Scientist: Our target is an antitoxin: MTIERISVDPNICHGQACIKGTRIPVHQIVRMLANGDQMDQLLEDYPTIHIKDIYACLDYAATLAEEQITPLEKLESAV

The starting antibody Fv is: VH: QVQLVQSGAEVKKPGSSVKVSCKASGGTLNKRGLSWVRQAPGQGLEYLGWIKASIGATKYNEKFKGRVTITADKSTSTAYMELSSLRSEDTAVYYCARFAFQPTSGRKPGDYWGQGTMVTVSS VL: DVVMTQSPLSLPVTLGQPASISCRSSQSLVDSEGDTFLYWFQQRPGQSPRRLIYKVSNRDSGVPDRFSGSGSGTDFTLKISRVEAEDVGVYYCMQALQDPITFGQGTKLEIK

Predicted starting complex, target first:
């Protein structure tokens, strides 16, 4: 899986997906937003990130959520 | 307005620990990251580390690795900086601060600083 | 660590005259997007620091327009066009591109 502005490097963040050029893991950004942090507050707290980096983190998370969809064949046969 | 109110001055012996508190007014600790900076008498500013209280993420200056611990108590809106194995060189004013490193929509960024906590390490 | 070097370290200035403070970093402070992470702080006697300038040249709210920042890459300057009595204090540059955040040594501005 390749998302612009996101990198995976085994020597950075234990191989976790990070904002490219930083050591900021995608999962931290997503968890901050999920906890109700506002995007402008994140930008103020992190000197080296841009709004497009936050969108890339969300896109990465959405892609992972899409890839984990369980087949629904069993539910359809019950109709 | 955000205010950062720190605990009072402390006098410590070498080898002991100190824990400085920083309370963010209006329960606002969870809203932003919080940094810790120190200043030895007559000297410049030195960055210690940072916490994002909403998720408990921390980052430390490697110079202090193993001696500095930064924590937060969300229920009291209070952050703590603990420095262990104190030496006379650790005598300084310790500040908590909130930086806004880049502009946000509709506002110019600003910073907020606590009043400082003097920690004196002497035998 | 990125080393921030200020000059001069002591700056006596006649009231109403300009002042200029230099800051040099050991590494470029420019990221891949072209942004530059250089900041200026003022600390008046007996007070906590306050930020004056963010990202090289942008004044914070409430900072008088006699303060201006400039520079690029590794060389930066804070200028005060006409020094006033309330400008007495120590000025620090700071970089926030590389961890850890680091400050210059400080420049003590005094009125002669």

What does the site look like?

Colleague: It is largely helical, with acidic Asp37, Asp40, Glu44 and Asp45 beside packing surfaces at Met32, Tyr46 and Pro47. Numbering is sequential along each chain; binder residues carry VH or VL, and unlabelled ones are the target's. All structures and binding effects here are predictions, so experiments might disagree. Each round builds on the reference, the best design so far.

Scientist: Do VH p.Lys52Arg, VH p.Gln102Tyr and VL p.Glu33Asp weaken or strengthen the association?

Colleague: They weaken it, in the prediction. Originally, VH Lys52 pairs with Asp37 and Asp45, VL Glu33 pairs with Arg5, and VH Gln102 hydrogen-bonds to the backbone of Leu43, Tyr46 and Ile49. The variant cannot be placed reliably, so the cause is unclear.

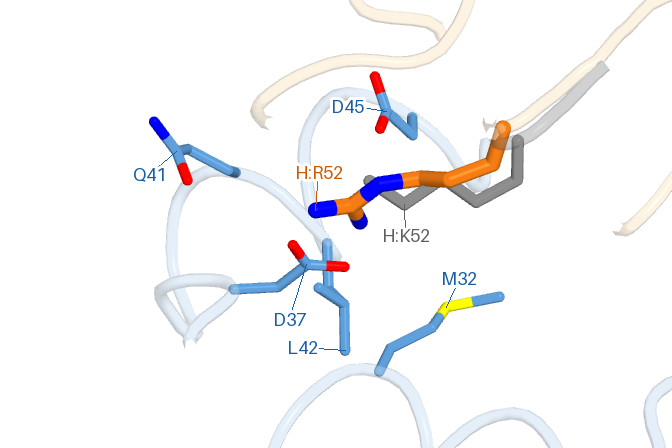
VH p.Lys52Arg overlaid on the reference pose near Asp37 and Asp45, with the old side chain gray, the new orange and target residues blue. Only one of the repeated predictions is pictured each time, with dashes for its possible hydrogen bonds; the discussion ignores those that don't recur across predictions.

Scientist: Do VH p.Ile55Leu and VL p.Ala96Gly help or hurt?

Colleague: They hurt predicted binding. VH Ile55 rests against Gln28, Arg31 and Met32, and VL Ala96 against Pro47. Reshaping one and removing the other's methyl may loosen the fit, though the new arrangement is uncertain.

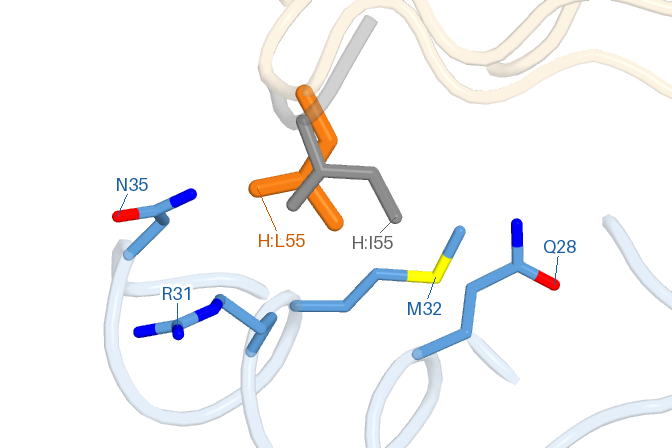
VH p.Ile55Leu beside Gln28, Arg31 and Met32.

Scientist: Is binding impaired by VH p.Ser54Trp with VL p.Glu33Gln?

Colleague: Yes, modelled binding is impaired. No dependable structure emerges, but tryptophan may be too bulky where VH Ser54 bonds to Asn35 and Asp37, and neutral glutamine cannot keep the Arg5 salt bridge.

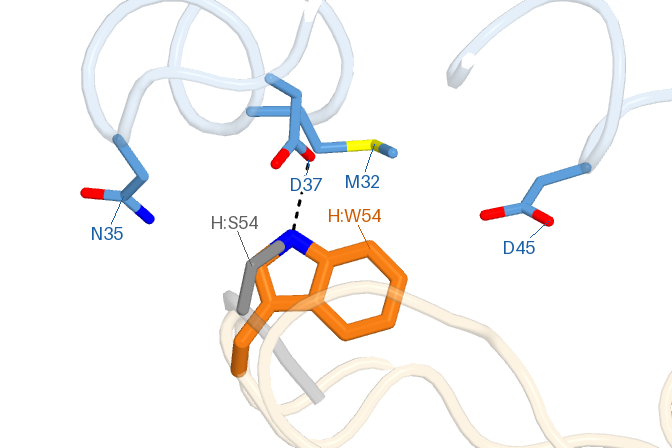
VH p.Ser54Trp near Asn35 and Asp37.

Scientist: Say we introduce VL p.Tyr39Arg and VL p.Lys55Ser. Gain, loss or no real change?

Colleague: A predicted loss. Both original residues only graze Pro47, and the variant's position is unresolved, so the contacts don't explain it.

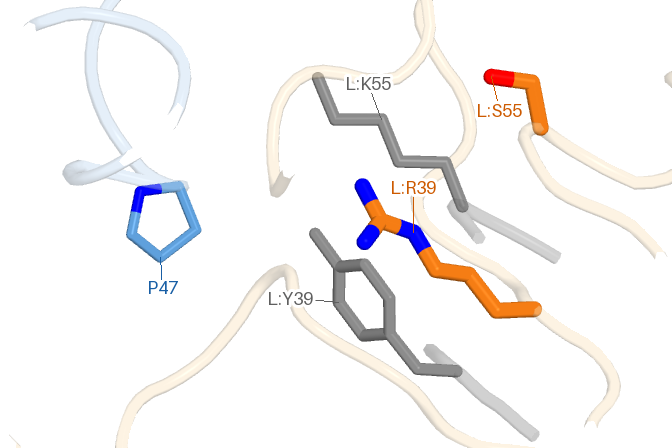
VL p.Tyr39Arg and VL p.Lys55Ser around Pro47.

Scientist: Is the association weaker or stronger with VH p.Arg32Ser, VH p.Ser54Ala and VL p.Leu97Ile?

Colleague: Weaker, as computed, with no trustworthy geometry. The mutations presumably sacrifice VH Arg32's salt bridges to Glu44 and Asp45 and VH Ser54's hydrogen bond to Asp37. VL Leu97 hardly reaches Thr48 to begin with.

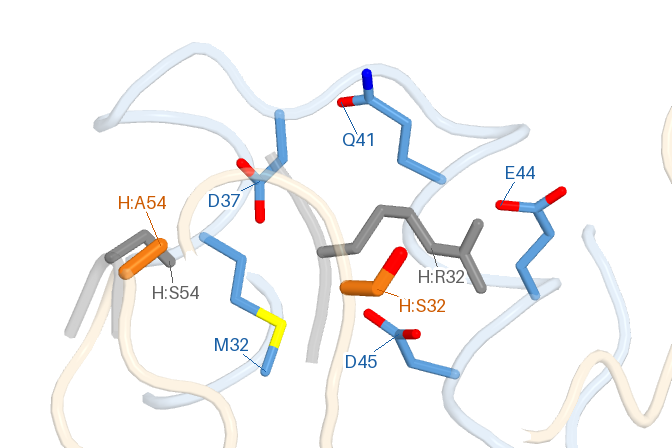
VH p.Arg32Ser and VH p.Ser54Ala with Asp37, Glu44 and Asp45.

Scientist: Would VH p.Lys31His, VL p.Asp35Thr and VL p.Lys55Ile help or hurt?

Colleague: Neither; predicted binding is about the same. Where lysine made only glancing contact, VH His31 meets Gly36 and hydrogen-bonds to Asp37, while VH Arg98 gains a bridge to Glu44. However, VL Thr35 only brushes His50, VL Ile55 loses a faint Pro47 contact, and the VH Arg32–Asp45 bridge and VH Ser54–Asn35 bond disappear. These changes plausibly cancel. The starting design remains the reference.

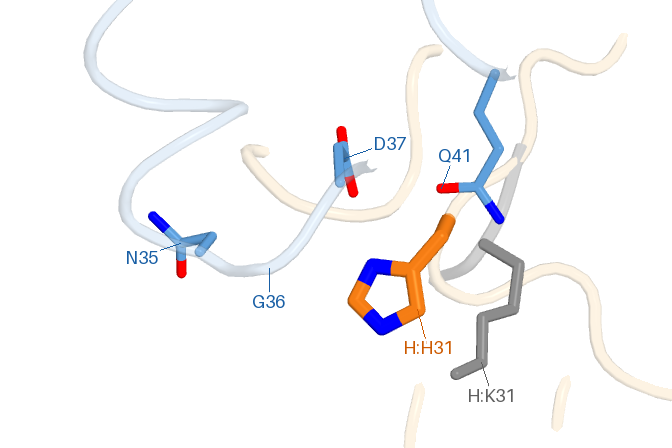
VH p.Lys31His beside Gly36 and Asp37.

Scientist: Do VH p.Arg32Asp and VH p.Ile55Trp impair binding?

Colleague: Yes, they are predicted to. The new contacts are unknown, but aspartate could repel Glu44 and Asp45, which arginine attracts, and tryptophan could crowd the surface around Met32.

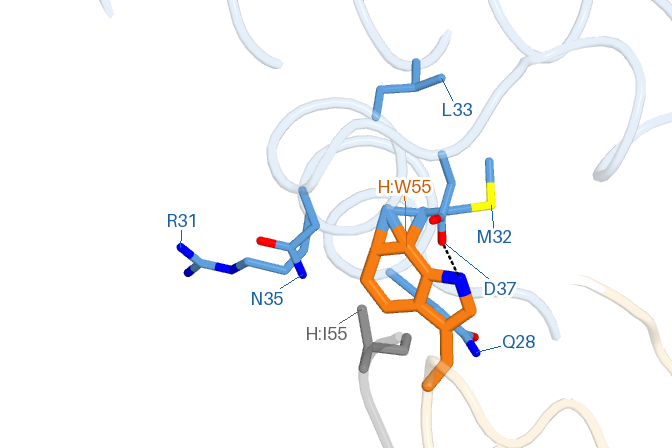
VH p.Ile55Trp near Gln28, Arg31 and Met32.

Scientist: Suppose we make VH p.Ile55Arg and VH p.Arg107Lys. Gain, loss or little change?

Colleague: A computed loss, without a settled structure. Replacing VH Ile55 puts positive charge near the target's Arg31, which may be unfavorable. Lysine could in principle keep VH Arg107's bridge to Glu44, but the effects aren't separated.

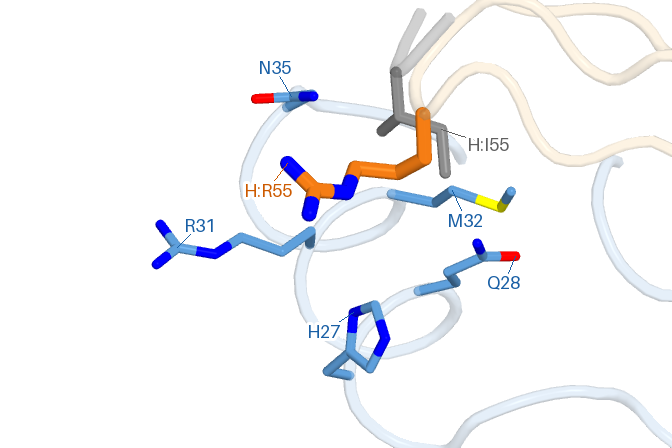
VH p.Ile55Arg with Gln28, Arg31 and Met32.

Scientist: Do VH p.Gly33Ala and VH p.Phe101Trp weaken or strengthen the association?

Colleague: They strengthen it in the model, and this becomes the reference. In CDR-H1, VH Ala33 keeps the backbone hydrogen bond to Asp45 and adds packing there. In CDR-H3, VH Trp101 keeps the Glu44 backbone bond and Pro47 contact, while its larger ring reaches Asp45 and Tyr46. Either or both may help by filling spare space.

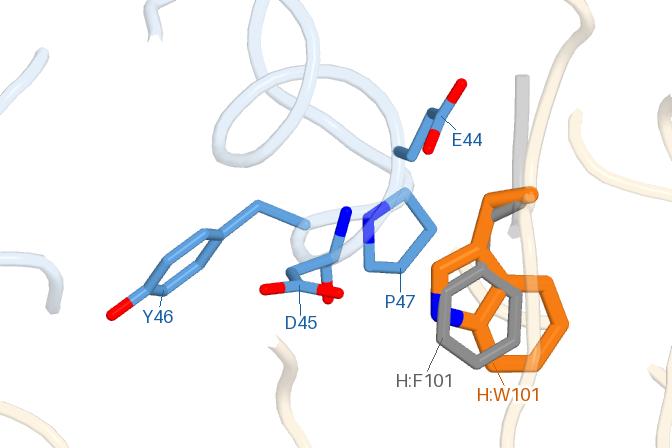
VH p.Phe101Trp beside Glu44, Asp45, Tyr46 and Pro47.

Scientist: Does pairing VH p.Arg32Tyr with VH p.Arg107Tyr help or hurt?

Colleague: It hurts predicted binding badly. Both arginines pair with Glu44, and VH Arg32 also with Asp45. The variant has no reliable placement, but removing positive charges from this acidic patch is a likely cause.

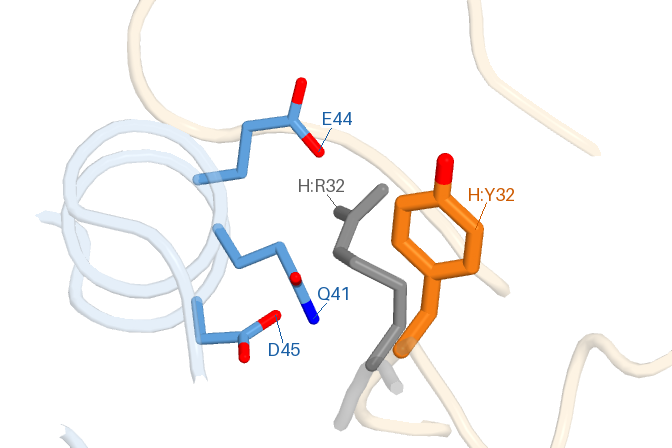
VH p.Arg32Tyr near Gln41, Glu44 and Asp45.

Scientist: Is binding impaired by VH p.Ala100Ser with VH p.Arg107Lys?

Colleague: Not at all; it's predicted to be enhanced, and both join the reference. VH Ser100 lies against Glu44 as alanine did, and VH Lys107 retains the salt bridge to it. A hydroxyl may suit this polar spot, but the unchanged contacts don't explain the gain. The result does cast suspicion on VH p.Ile55Arg in the earlier pairing.

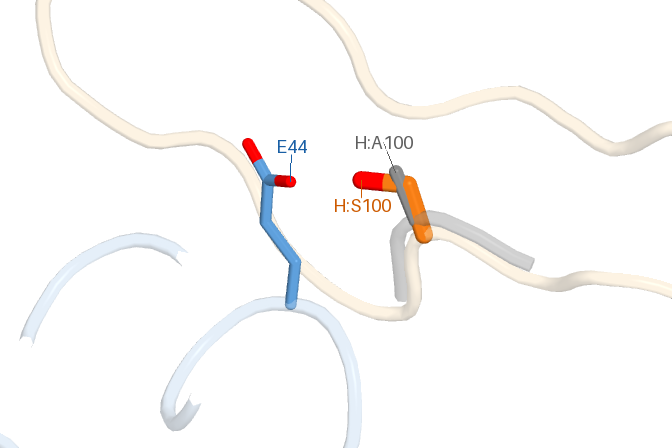
VH p.Ala100Ser beside Glu44.

Scientist: Say we add VH p.Arg32Tyr, VH p.Ala33Val and VH p.Ser54Ile. Gain, loss or no real change?

Colleague: A large predicted loss. VH Tyr32 merely skims Gln41 and Asp45, without arginine's salt bridges. VH Val33 contacts Asp45 and Tyr46 but loses its backbone hydrogen bond, and VH Ile54 trades the Asn35 and Asp37 bonds for packing against Asn35. Nonpolar contact seems a poor substitute here, even with a new bridge from VH Arg98 to Glu44.

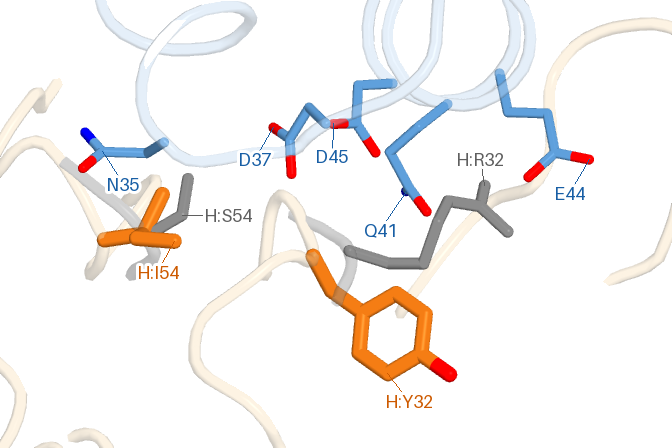
VH p.Arg32Tyr and VH p.Ser54Ile with Asn35, Asp37, Glu44 and Asp45.

Scientist: Would VH p.Ser105Thr, VL p.Ala96Leu and VL p.Leu97Asp weaken or strengthen the association?

Colleague: They weaken it greatly, as modelled. VH Thr105 loses serine's hydrogen bond to Asp40, and VH Trp101 loses contact with Tyr46. VL Leu96 still meets Pro47, and VL Asp97 remains marginal at Thr48. The lost bond, added bulk or extra negative charge could each contribute.

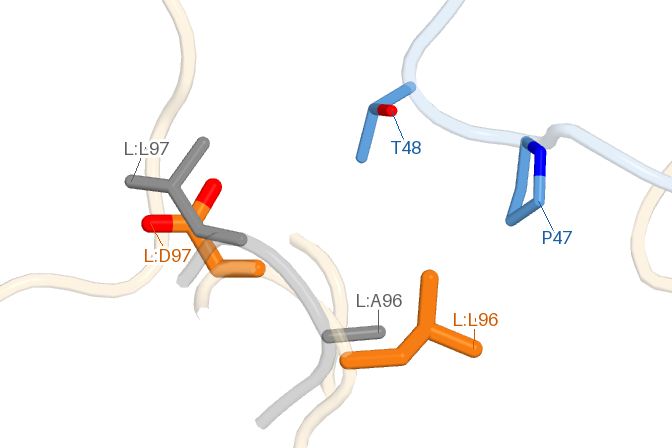
VL p.Ala96Leu and VL p.Leu97Asp near Pro47 and Thr48.

Scientist: Do VH p.Lys52Tyr, VH p.Phe99Arg and VH p.Gln102Leu help or hurt?

Colleague: They hurt severely in the prediction, leaving the geometry uncertain. Tyrosine lacks VH Lys52's charge for Asp37 and Asp45, and leucine lacks VH Gln102's amide for bonding to the target backbone. VH Phe99 only grazes Glu44 and Asp45, so its replacement is harder to judge.

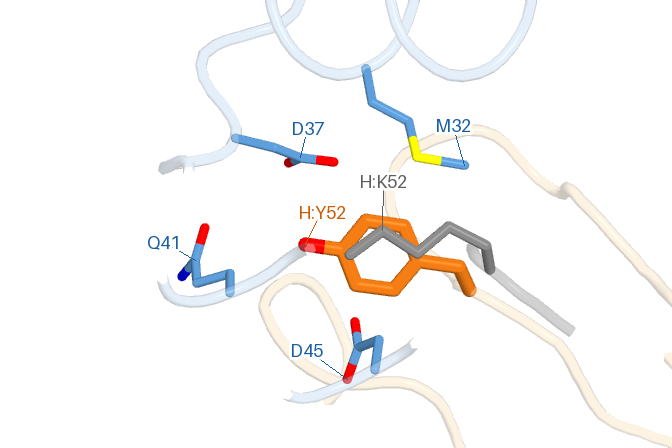
VH p.Lys52Tyr overlaid on the reference pose near Met32, Asp37 and Asp45.

Scientist: Is binding impaired by the reversion VH p.Trp101Phe together with VH p.Gln102Tyr?

Colleague: Yes, computed binding is sharply impaired. VH Tyr102 still touches Leu43 but makes none of glutamine's hydrogen bonds to the backbone. VH Phe101 gives up Tyr46, and VH Ser105 loses Asp40. Every variant replacing this glutamine fares worse, suggesting its amide matters, although it never changes alone.

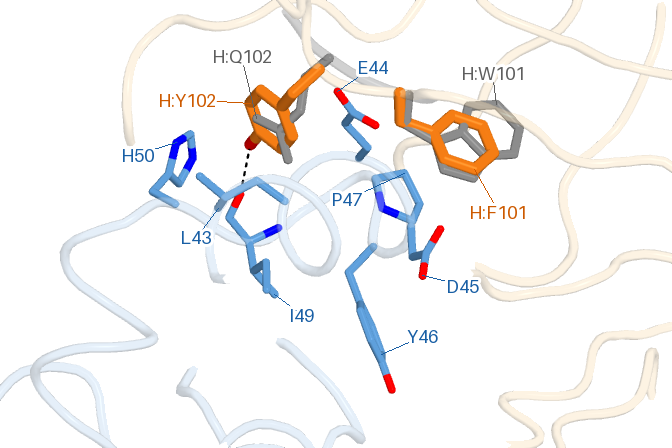
VH p.Gln102Tyr and VH p.Trp101Phe with Leu43, Tyr46, Pro47 and Ile49.

Scientist: Suppose we introduce VH p.Lys52Arg, VH p.Ala57Thr and VL p.Ile101Tyr. Gain, loss or no real change?

Colleague: A predicted gain, giving a new reference. VH Arg52 keeps lysine's salt bridges and Met32 contact, and adds packing against Asp45 and Tyr46. VH Thr57 reaches Met32, whereas alanine only brushed Gln28, and VL Tyr101 meets Pro47, whereas isoleucine had no stable partner. VH Lys31 also gains bonds to Asn35 and Asp37, although VH Trp101 loses Tyr46. Broader packing may explain the gain, but no single mutation can take credit. VH p.Lys52Arg also appears in the first round's loss, so its context seems to matter.

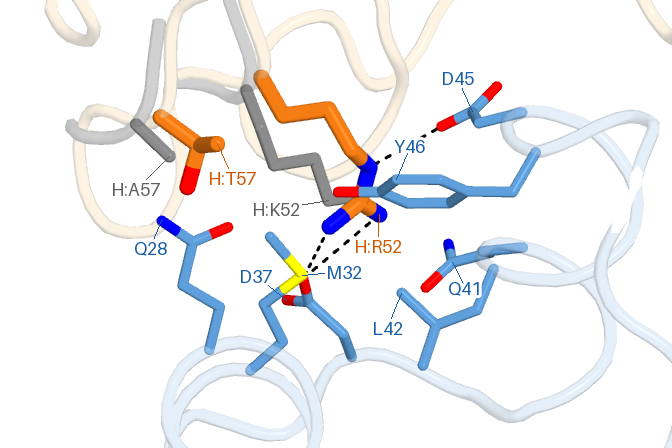
VH p.Lys52Arg and VH p.Ala57Thr near Met32, Asp37, Asp45 and Tyr46.

Scientist: Which design is best overall?

Colleague: This latest reference: VH: QVQLVQSGAEVKKPGSSVKVSCKASGGTLNKRALSWVRQAPGQGLEYLGWIRASIGTTKYNEKFKGRVTITADKSTSTAYMELSSLRSEDTAVYYCARFSWQPTSGKKPGDYWGQGTMVTVSS VL: DVVMTQSPLSLPVTLGQPASISCRSSQSLVDSEGDTFLYWFQQRPGQSPRRLIYKVSNRDSGVPDRFSGSGSGTDFTLKISRVEAEDVGVYYCMQALQDPYTFGQGTKLEIK

It carries p.Gly33Ala, p.Lys52Arg, p.Ala57Thr, p.Ala100Ser, p.Phe101Trp and p.Arg107Lys in VH, and p.Ile101Tyr in VL. It is predicted to bind far better than the start, with moderate confidence in the interface.

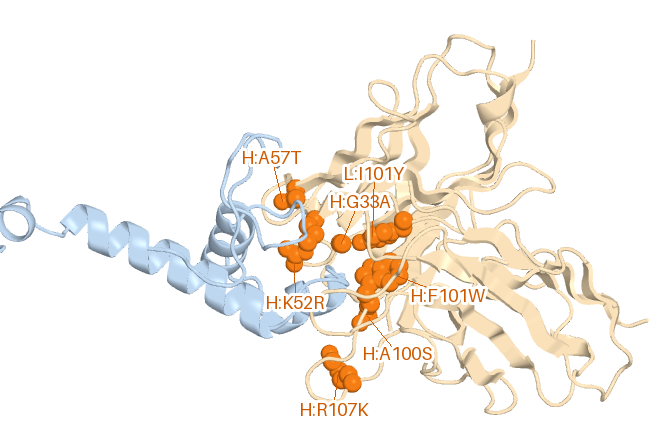
The final complex, with the target pale blue, the binder pale orange and side chains that differ from the start as orange spheres.

Scientist: So what does this target want from a binder?

Colleague: The predictions favor positive side chains facing Asp37, Glu44 and Asp45: VH Arg32, VH Arg52 and VH Lys107, supported by VH Lys31. They favor VH Gln102's amide against the target backbone, small hydroxyls at VH Ser54, VH Ser100 and VH Ser105, and a compact VH Ala33. Around Tyr46 and Pro47, they favor aromatic rings from VH Trp50, VH Trp101, VL Phe37 and VL Tyr101, alongside a small VL Ala96. Modestly sized VH Ile55 and VH Thr57 cover Met32, while acidic VL Glu33 meets Arg5 and His50.

Since the mutations come in groups, these preferences are inferences. They argue against removing positive charge opposite the acidic patch, putting bulk or charge at VH position 55, and trading hydrogen bonds for larger nonpolar side chains.